Mutations at an antibody interface with probable cold shock protein A

The target is probable cold shock protein A: MPQGTVKWFNAEKGFGFIAPEDGSADVFVHYTEIQGTGFRTLEENQKVEFEIGHSPKGPQATGVRSL

The starting antibody Fv, with each chain numbered sequentially, is: VH: QVQLPESGPRLVKPSETLSLTCSVSGEFSNVKFIIDTWIRQHPGKGLEWIGNIEDYGVTFYSPSLKTRLTISIDTSKNQFYLRLNSATAADTAVYYCARVGYGESPELSELTKETVWGQGTTVTVSS VL: DIVMTQSPLSLPVTPGEPASISCRSSQSLLLSDGLNFLDWYLQKPGQSPQLLIYLASNRASGVPDRFSGSGSGTYFTLKISRVEAEDVGVYYCMQSFSKPDTFGQGTKVEIK

A model of the two together, with the target as the first chain:
Amino acid sequence: MPQGTVKWFNAEKGFGFIAPEDGSADVFVHYTEIQGTGFRTLEENQKVEFEIGHSPKGPQATGVRSL
Amino acid sequence: QVQLPESGPRLVKPSETLSLTCSVSGEFSNVKFIIDTWIRQHPGKGLEWIGNIEDYGVTFYSPSLKTRLTISIDTSKNQFYLRLNSATAADTAVYYCARVGYGESPELSELTKETVWGQGTTVTVSS
Amino acid sequence: DIVMTQSPLSLPVTPGEPASISCRSSQSLLLSDGLNFLDWYLQKPGQSPQLLIYLASNRASGVPDRFSGSGSGTYFTLKISRVEAEDVGVYYCMQSFSKPDTFGQGTKVEIK
């Protein structure tokens, strides 16, 4: 599964971007794709593992979990 | 280019439902998150946000209108809608739809925002 | 609700001279990552509002570089370095940090 670092995440808007570790283009993440218990949010520089999903606006991160 | 056509005056009788449609044509560049918004402007007054519907279906309504307001979307038609029940003279205003898009600058990897507004629909609530 | 307060409410200007509009919010609009969810709009006479500045300091596409935004937290400024006749209209700040989104009262800019 792809890994990356959370570049930015806005808890009020519920979205952000992940920088993949392989240097490919940043990937959009919506809070509904964050896995785990409790509050669905991410922190800047947090390490994550995710899958690449598709949307009408292009690729997005799915199944995002903390490492 | 995104365009949000809606035009022409609209007369609504008190107690009836005000219904507006915003049709969206074109696409934003590099946008990943969309917020479809309704704003109104009473005669001679400033702008008032009345509500929106976000990507993934979350709606937010102005507290003063929440009990009468419904905002919805039909993604297959690229349209979003305003319904305001139990209209009164206080609802007389120009109603704007707007599409807000967030994305990331490809060169700078910075958050970007684009917004396009419709031309506005004059709604008069009168007997 | 976050209250947005603009100053001045009326701003007569001479073409070619600078202009400045301030906006204060009742709560901070700053996230921990340095982003301020404050926009500036211009509504020219008879037109829909148009976005000038987003996230406090970024010019929207097609907006001339004579427009600039600055500020953080609770105090923000829009500056026009050299006012032109086409810049007349009502300027609004707006916060999108917390629902409901709220606008300032507007600043009417007109040629004196």

All structures and effects here are computed predictions, and none has been measured in a laboratory.

The first design carries light-chain S96Y, in CDR-L3, and the predicted effect is negative. Ser96 makes a backbone hydrogen bond with target Lys13, whereas the tyrosine variant cannot be placed reliably on the target. Tyrosine has the same backbone groups, so its bulk is the likelier problem. The starting antibody remains the working design.

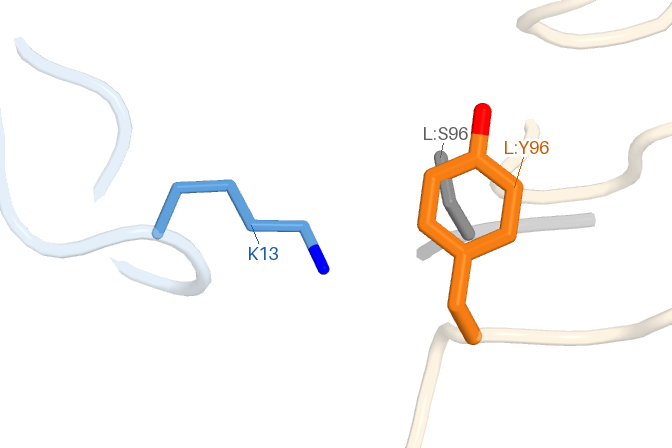
Light-chain S96Y beside target Lys13, with the old side chain gray, the new one orange and the target blue. The close-ups each come from a single predicted structure, whose polar contacts are dashed; only those that persist from model to model count as bonds in the text.

Heavy-chain Y102H, in CDR-H3, is predicted to destabilize the complex and is dropped. Tyr102 rests against target Phe15, and with histidine no dependable binding mode emerges. The smaller, more polar ring is probably a poorer partner for phenylalanine.

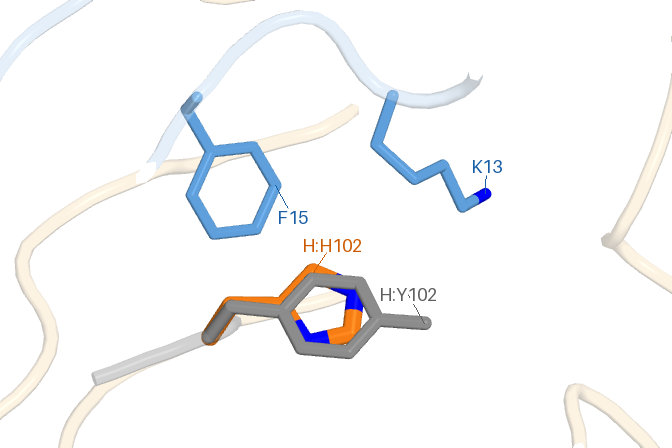
Heavy-chain Y102H with target Lys13 and Phe15.

With light-chain D33P, in CDR-L1, computed binding goes up. Asp33 lies against target Trp8, while proline only grazes target Glu44. Elsewhere, hydrogen bonds form with target Pro59 and Glu12, and one with Lys7 disappears. Proline may stiffen the loop, or help by removing a negative charge near Glu44. The mutation enters the working design.

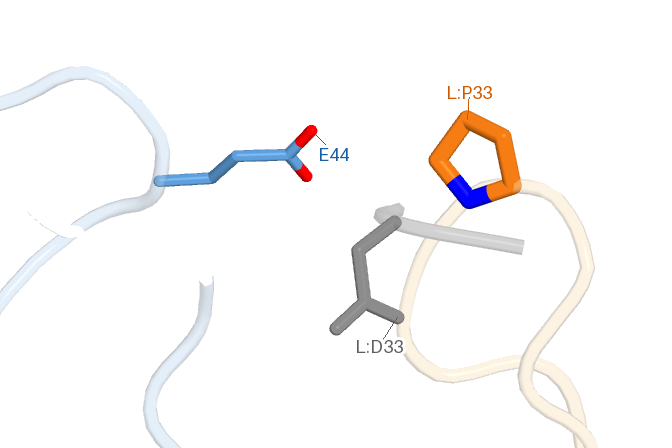
Light-chain D33P near target Glu44, with the old binder laid onto the new pose.

Combining heavy-chain Y56W, Y102D and L111N with light-chain S32V gives a large predicted loss. In the working design, heavy-chain Tyr56 meets target His30 and Gln60, Tyr102 meets Lys13 and Phe15, and Leu111 meets Trp8; light-chain Ser32 is peripheral. The variant has no reliable pose and is discarded. Polar replacements facing aromatic rings are plausible culprits, but no mutation is isolated.

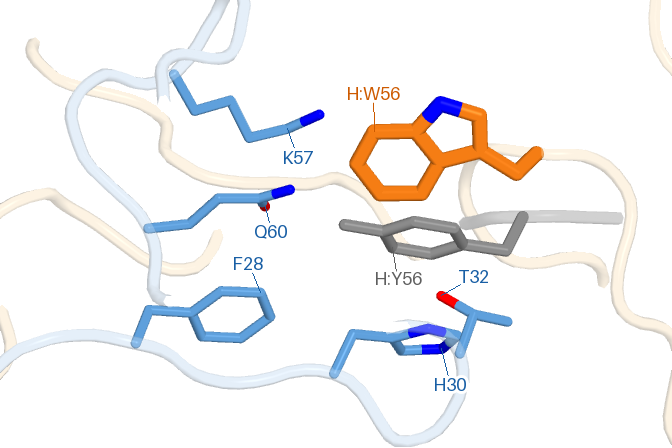
Heavy-chain Y56W, overlaid on the earlier pose, with target Phe28, His30 and Gln60.

Heavy-chain D55Y, in CDR-H2, sends computed binding sharply down. Asp55 forms a salt bridge with target Lys57, which a neutral tyrosine cannot reproduce, and the variant's placement is uncertain. Either lost charge or added bulk could be responsible. Aspartate stays.

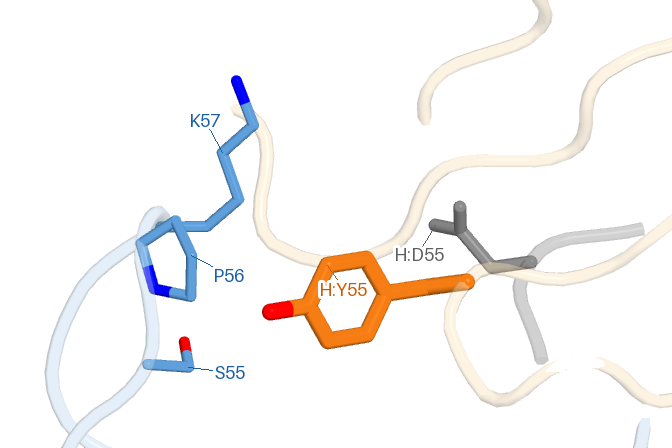
Heavy-chain D55Y beside target Ser55, Pro56 and Lys57.

Pairing heavy-chain F33L, in CDR-H1, with light-chain S32R leaves computed binding about the same. Leucine keeps the phenylalanine's contacts with target Phe15 and Phe28 but gives up His30, which now hydrogen-bonds to heavy-chain Glu54. Arginine packs against target Trp8 and forms a salt bridge with Glu44, both of which serine scarcely reaches. The new contacts bring no clear net benefit, and the pair is not adopted.

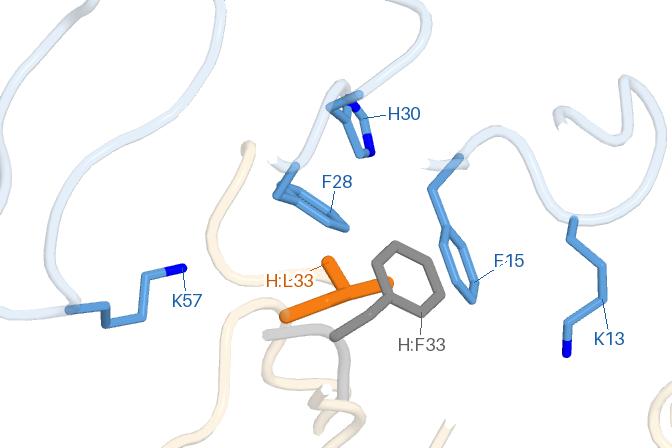
Heavy-chain F33L among target Phe15, Phe28 and His30.

For heavy-chain Y56L, in CDR-H2, the predicted effect is strongly negative. Tyr56 lies against target His30 and hydrogen-bonds to Gln60; with leucine, the complex has no well-defined arrangement. A branched aliphatic group apparently cannot stand in for the flat ring, and tyrosine is retained.

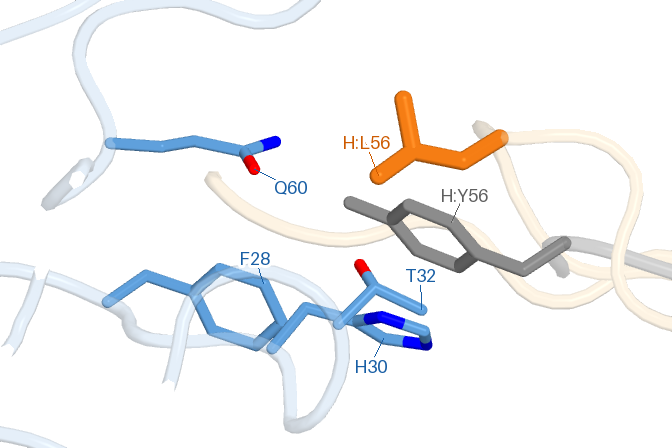
Heavy-chain Y56L with target Phe28, His30, Thr32 and Gln60.

Heavy-chain D55Y together with light-chain F37T is predicted to destabilize the complex greatly. The pair removes both the aspartate that bridges to target Lys57 and the CDR-L1 ring that touches target Lys13, leaving no trustworthy pose. Since D55Y alone is already very costly, this rejected design says little about F37T.

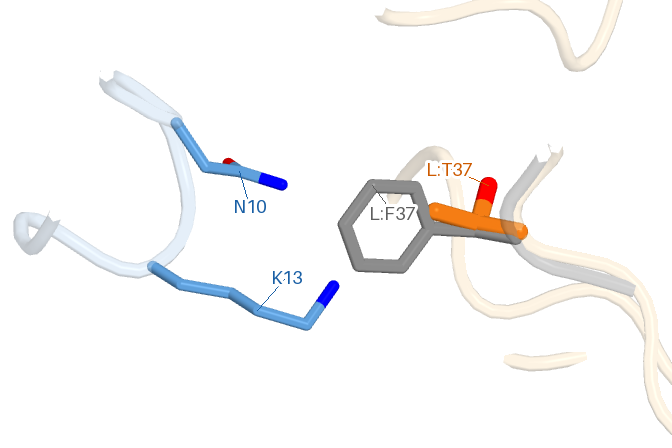
Light-chain F37T, overlaid on the earlier pose, near target Asn10 and Lys13.

The design with heavy-chain V58I and Y102R shows a large predicted loss and is set aside. Val58 only brushes target Tyr31, whereas Tyr102 contacts target Lys13 and Phe15. Arginine would bring positive charge close to that lysine, but the new geometry is unresolved and isoleucine may contribute too.

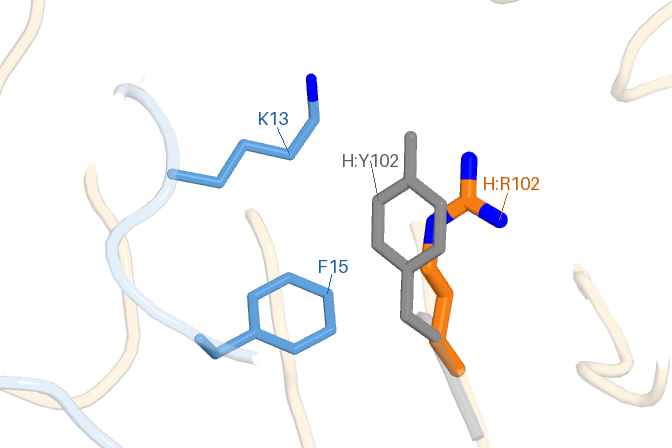
Heavy-chain Y102R, overlaid on the earlier pose, with target Lys13 and Phe15.

With heavy-chain D55S, computed binding falls steeply. Serine cannot form the salt bridge to target Lys57, and the antibody finds no convincing position. Because a small neutral residue fares badly just as a large one does, the charge of Asp55 seems to be what matters. The working design is unchanged.

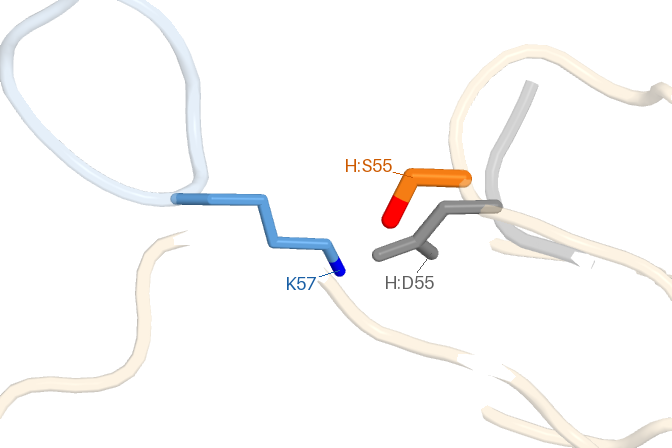
Heavy-chain D55S beside target Lys57.

Heavy-chain K32D and F33L, neighbors in CDR-H1, produce a large predicted gain, and both join the working design. Asp32 lies against target Phe17 and Phe28 as lysine does, though without lysine's hydrogen bonds to the backbone of target Lys57 and Pro59. Leu33 keeps target Phe15 and Phe28 and again cedes His30 to heavy-chain Glu54. Heavy-chain Tyr56 and Val58 gain packing with target Phe28 and Tyr31 respectively, while some contacts with Glu12 and Lys13 lapse. Reversing a positive charge near Lys57 plausibly relieves repulsion, although K32D is never tested alone.

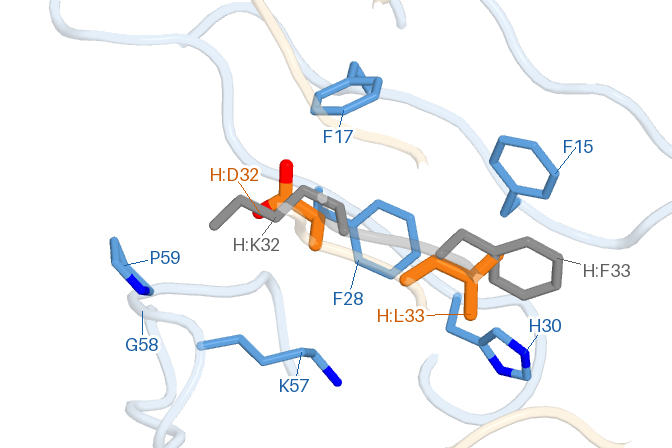
Heavy-chain K32D and F33L with target Phe15, Phe17, Phe28, His30 and Lys57.

When heavy-chain Y56G and V58I accompany light-chain F37I and D101R, the predicted effect is severely negative. Glycine deletes the ring lying against target Phe28 and His30, and the isoleucines replace the partners of target Tyr31 and Trp8. Arginine reverses the charge of light-chain Asp101, which forms a salt bridge with target Lys13. No credible pose remains, the blame cannot be divided, and none of the mutations is kept.

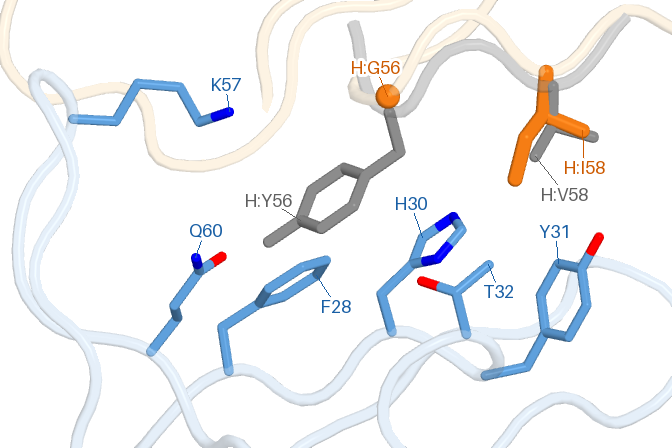
Heavy-chain Y56G and V58I, overlaid on the earlier pose, with target Phe28, His30, Tyr31 and Gln60.

Heavy-chain E104L, in CDR-H3, is predicted to destabilize the complex markedly. Glu104 sits near the like charge of target Asp26, but also forms a salt bridge with target Lys7. Leucine preserves the packing against target Phe17 and Asp26 and loses the bridge, while light-chain contacts shift from target Trp8 and Phe9 toward Lys13. In this setting the bridge appears to outweigh the repulsion, and the design is rejected.

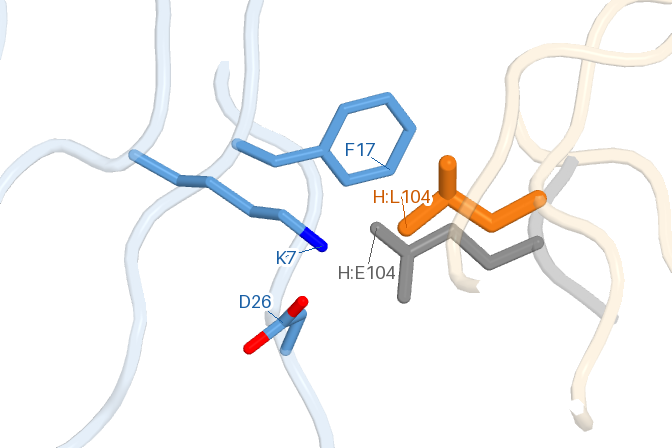
Heavy-chain E104L with target Lys7, Phe17 and Asp26.

The predicted effect of heavy-chain Y56F is roughly neutral. Phenylalanine holds the contacts with target Phe28 and His30 and forfeits the hydrogen bond to Gln60. Read alongside Y56L, this suggests that the ring matters much more than the hydroxyl. The working design keeps tyrosine.

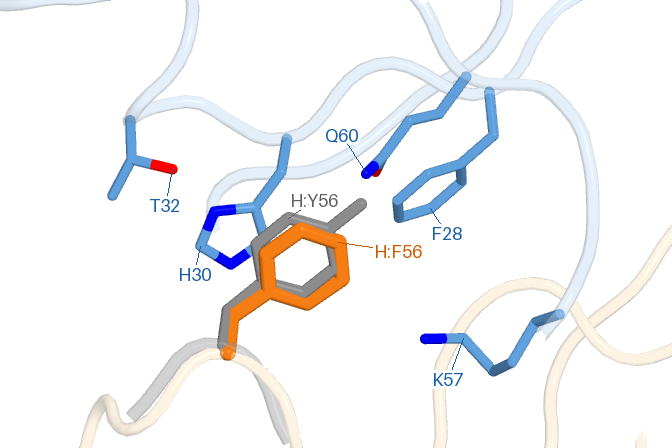
Heavy-chain Y56F with target Phe28, His30 and Gln60.

Heavy-chain E104L, E107I and S109G with light-chain K99A are predicted to stabilize the complex, and all are carried forward. Leu104 again touches target Phe17 and Asp26 without bridging to Lys7, and position 107 has no consistent target contact before or after. Gly109 loses serine's backbone hydrogen bond with Lys7. Ala99 largely withdraws from target Lys13, where heavy-chain Phe60 now packs, and heavy-chain Leu111 gains target Phe17. Separating two lysines or letting CDR-H3 relax may help, but the contacts do not establish why E104L, so costly alone, is tolerated here.

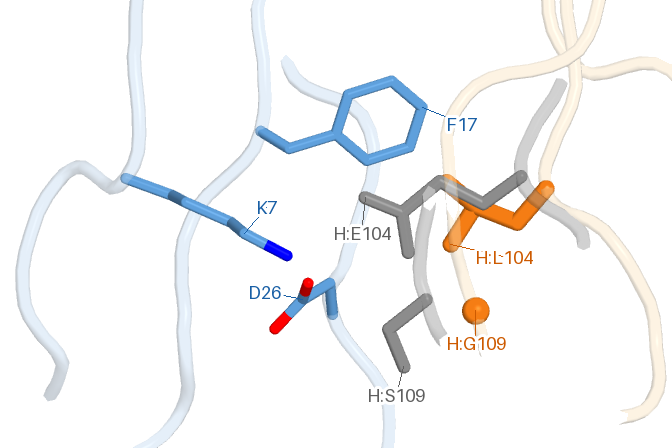
Heavy-chain E104L and S109G with target Lys7, Phe17 and Asp26.

Introducing heavy-chain D32Y and F60K with light-chain P33D and F97L drives computed binding far down. Tyr32 retains target Phe17, Phe28 and Lys57 but loses a backbone hydrogen bond with Gln60. Lys60 abandons the packing against target Lys13, perhaps through charge repulsion. In the light chain, Asp33 gains a hydrogen bond to target Asn10, while Leu97 trades a backbone bond with Asn10 for contact with Glu12. No single cause can be assigned, and the design is dropped.

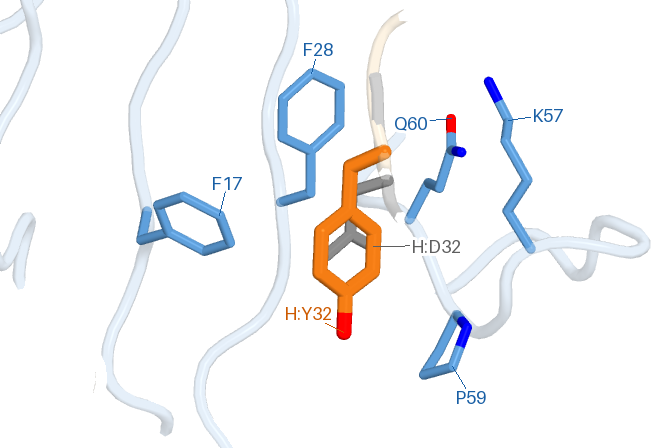
Heavy-chain D32Y with target Phe17, Phe28, Lys57 and Gln60.

Heavy-chain L111I, in CDR-H3, makes little difference to computed binding. Isoleucine stays against target Trp8 but no longer reaches Phe17, suggesting that this second contact is dispensable. Leucine is retained.

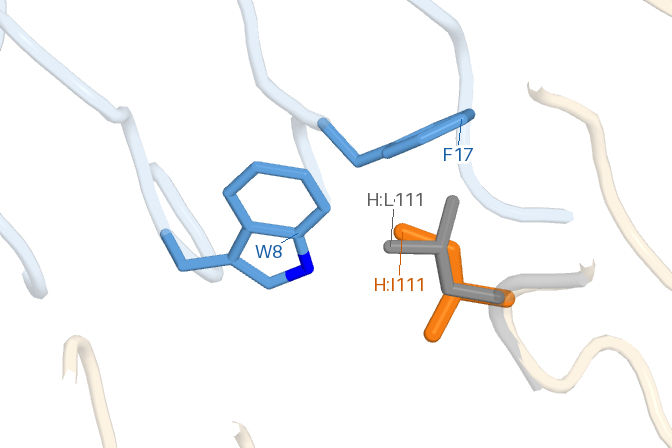
Heavy-chain L111I beside target Trp8 and Phe17.

Heavy-chain D32W and F60Y, combined with light-chain F97N and S98P, give a large predicted loss and are not adopted. Tryptophan extends the packing from target Phe17 and Phe28 to Lys57, Gly58 and Pro59, but lacks the backbone bond with Gln60. The other new residues all contact target Glu12, giving up the earlier packing with Lys13 and hydrogen bonds from light-chain positions 97 and 98. Light-chain Phe37 also leaves target Trp8. Broader contact at one position evidently need not improve the whole interface.

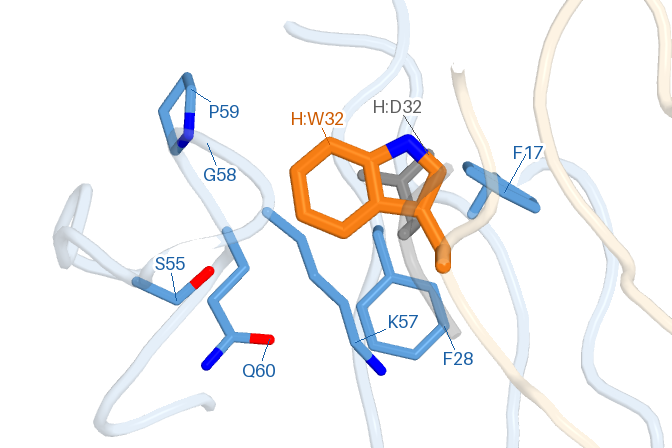
Heavy-chain D32W with target Phe17, Phe28 and Lys57 through Gln60.

The best design overall carries heavy-chain K32D, F33L, E104L, E107I and S109G with light-chain D33P and K99A. Its interface is confidently modelled, and its predicted gain over the start is large.

Its sequence is: VH: QVQLPESGPRLVKPSETLSLTCSVSGEFSNVDLIIDTWIRQHPGKGLEWIGNIEDYGVTFYSPSLKTRLTISIDTSKNQFYLRLNSATAADTAVYYCARVGYGLSPILGELTKETVWGQGTTVTVSS VL: DIVMTQSPLSLPVTPGEPASISCRSSQSLLLSPGLNFLDWYLQKPGQSPQLLIYLASNRASGVPDRFSGSGSGTYFTLKISRVEAEDVGVYYCMQSFSAPDTFGQGTKVEIK

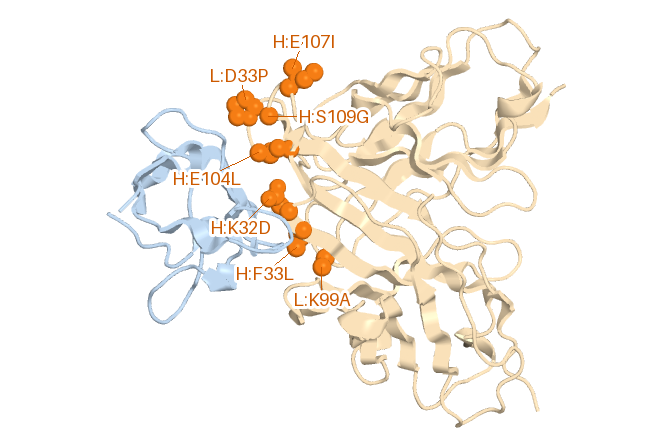
The whole final complex, with the target pale blue, the binder pale orange and side chains that differ from the start as orange spheres.

The predictions favor a binder that covers this target's exposed aromatic rings with nonpolar side chains. In the heavy chain, that means tyrosine or phenylalanine at 56 against target Phe28 and His30, tyrosine at 102 against Phe15, leucine or isoleucine at 111 against Trp8, and a hydrophobic residue such as leucine at 33 against Phe15 and Phe28. Light-chain Leu31, Leu35 and Phe37 complete the cover of target Trp8.

Around that patch, the predictions favor acidic partners for the target's lysines, most clearly heavy-chain Asp55 for Lys57 and, less certainly, light-chain Asp101 for Lys13. They also favor heavy-chain Asp32 alongside Leu33, proline at light-chain 33 and the small serine at light-chain 96. The changes to avoid are neutralizing heavy-chain Asp55, removing the ring at heavy-chain 56, replacing heavy-chain Tyr102, and giving up the bridge from heavy-chain Glu104 to target Lys7 without accompanying changes. Large aromatics at heavy-chain 32 are also suspect, though they are tested only in combinations.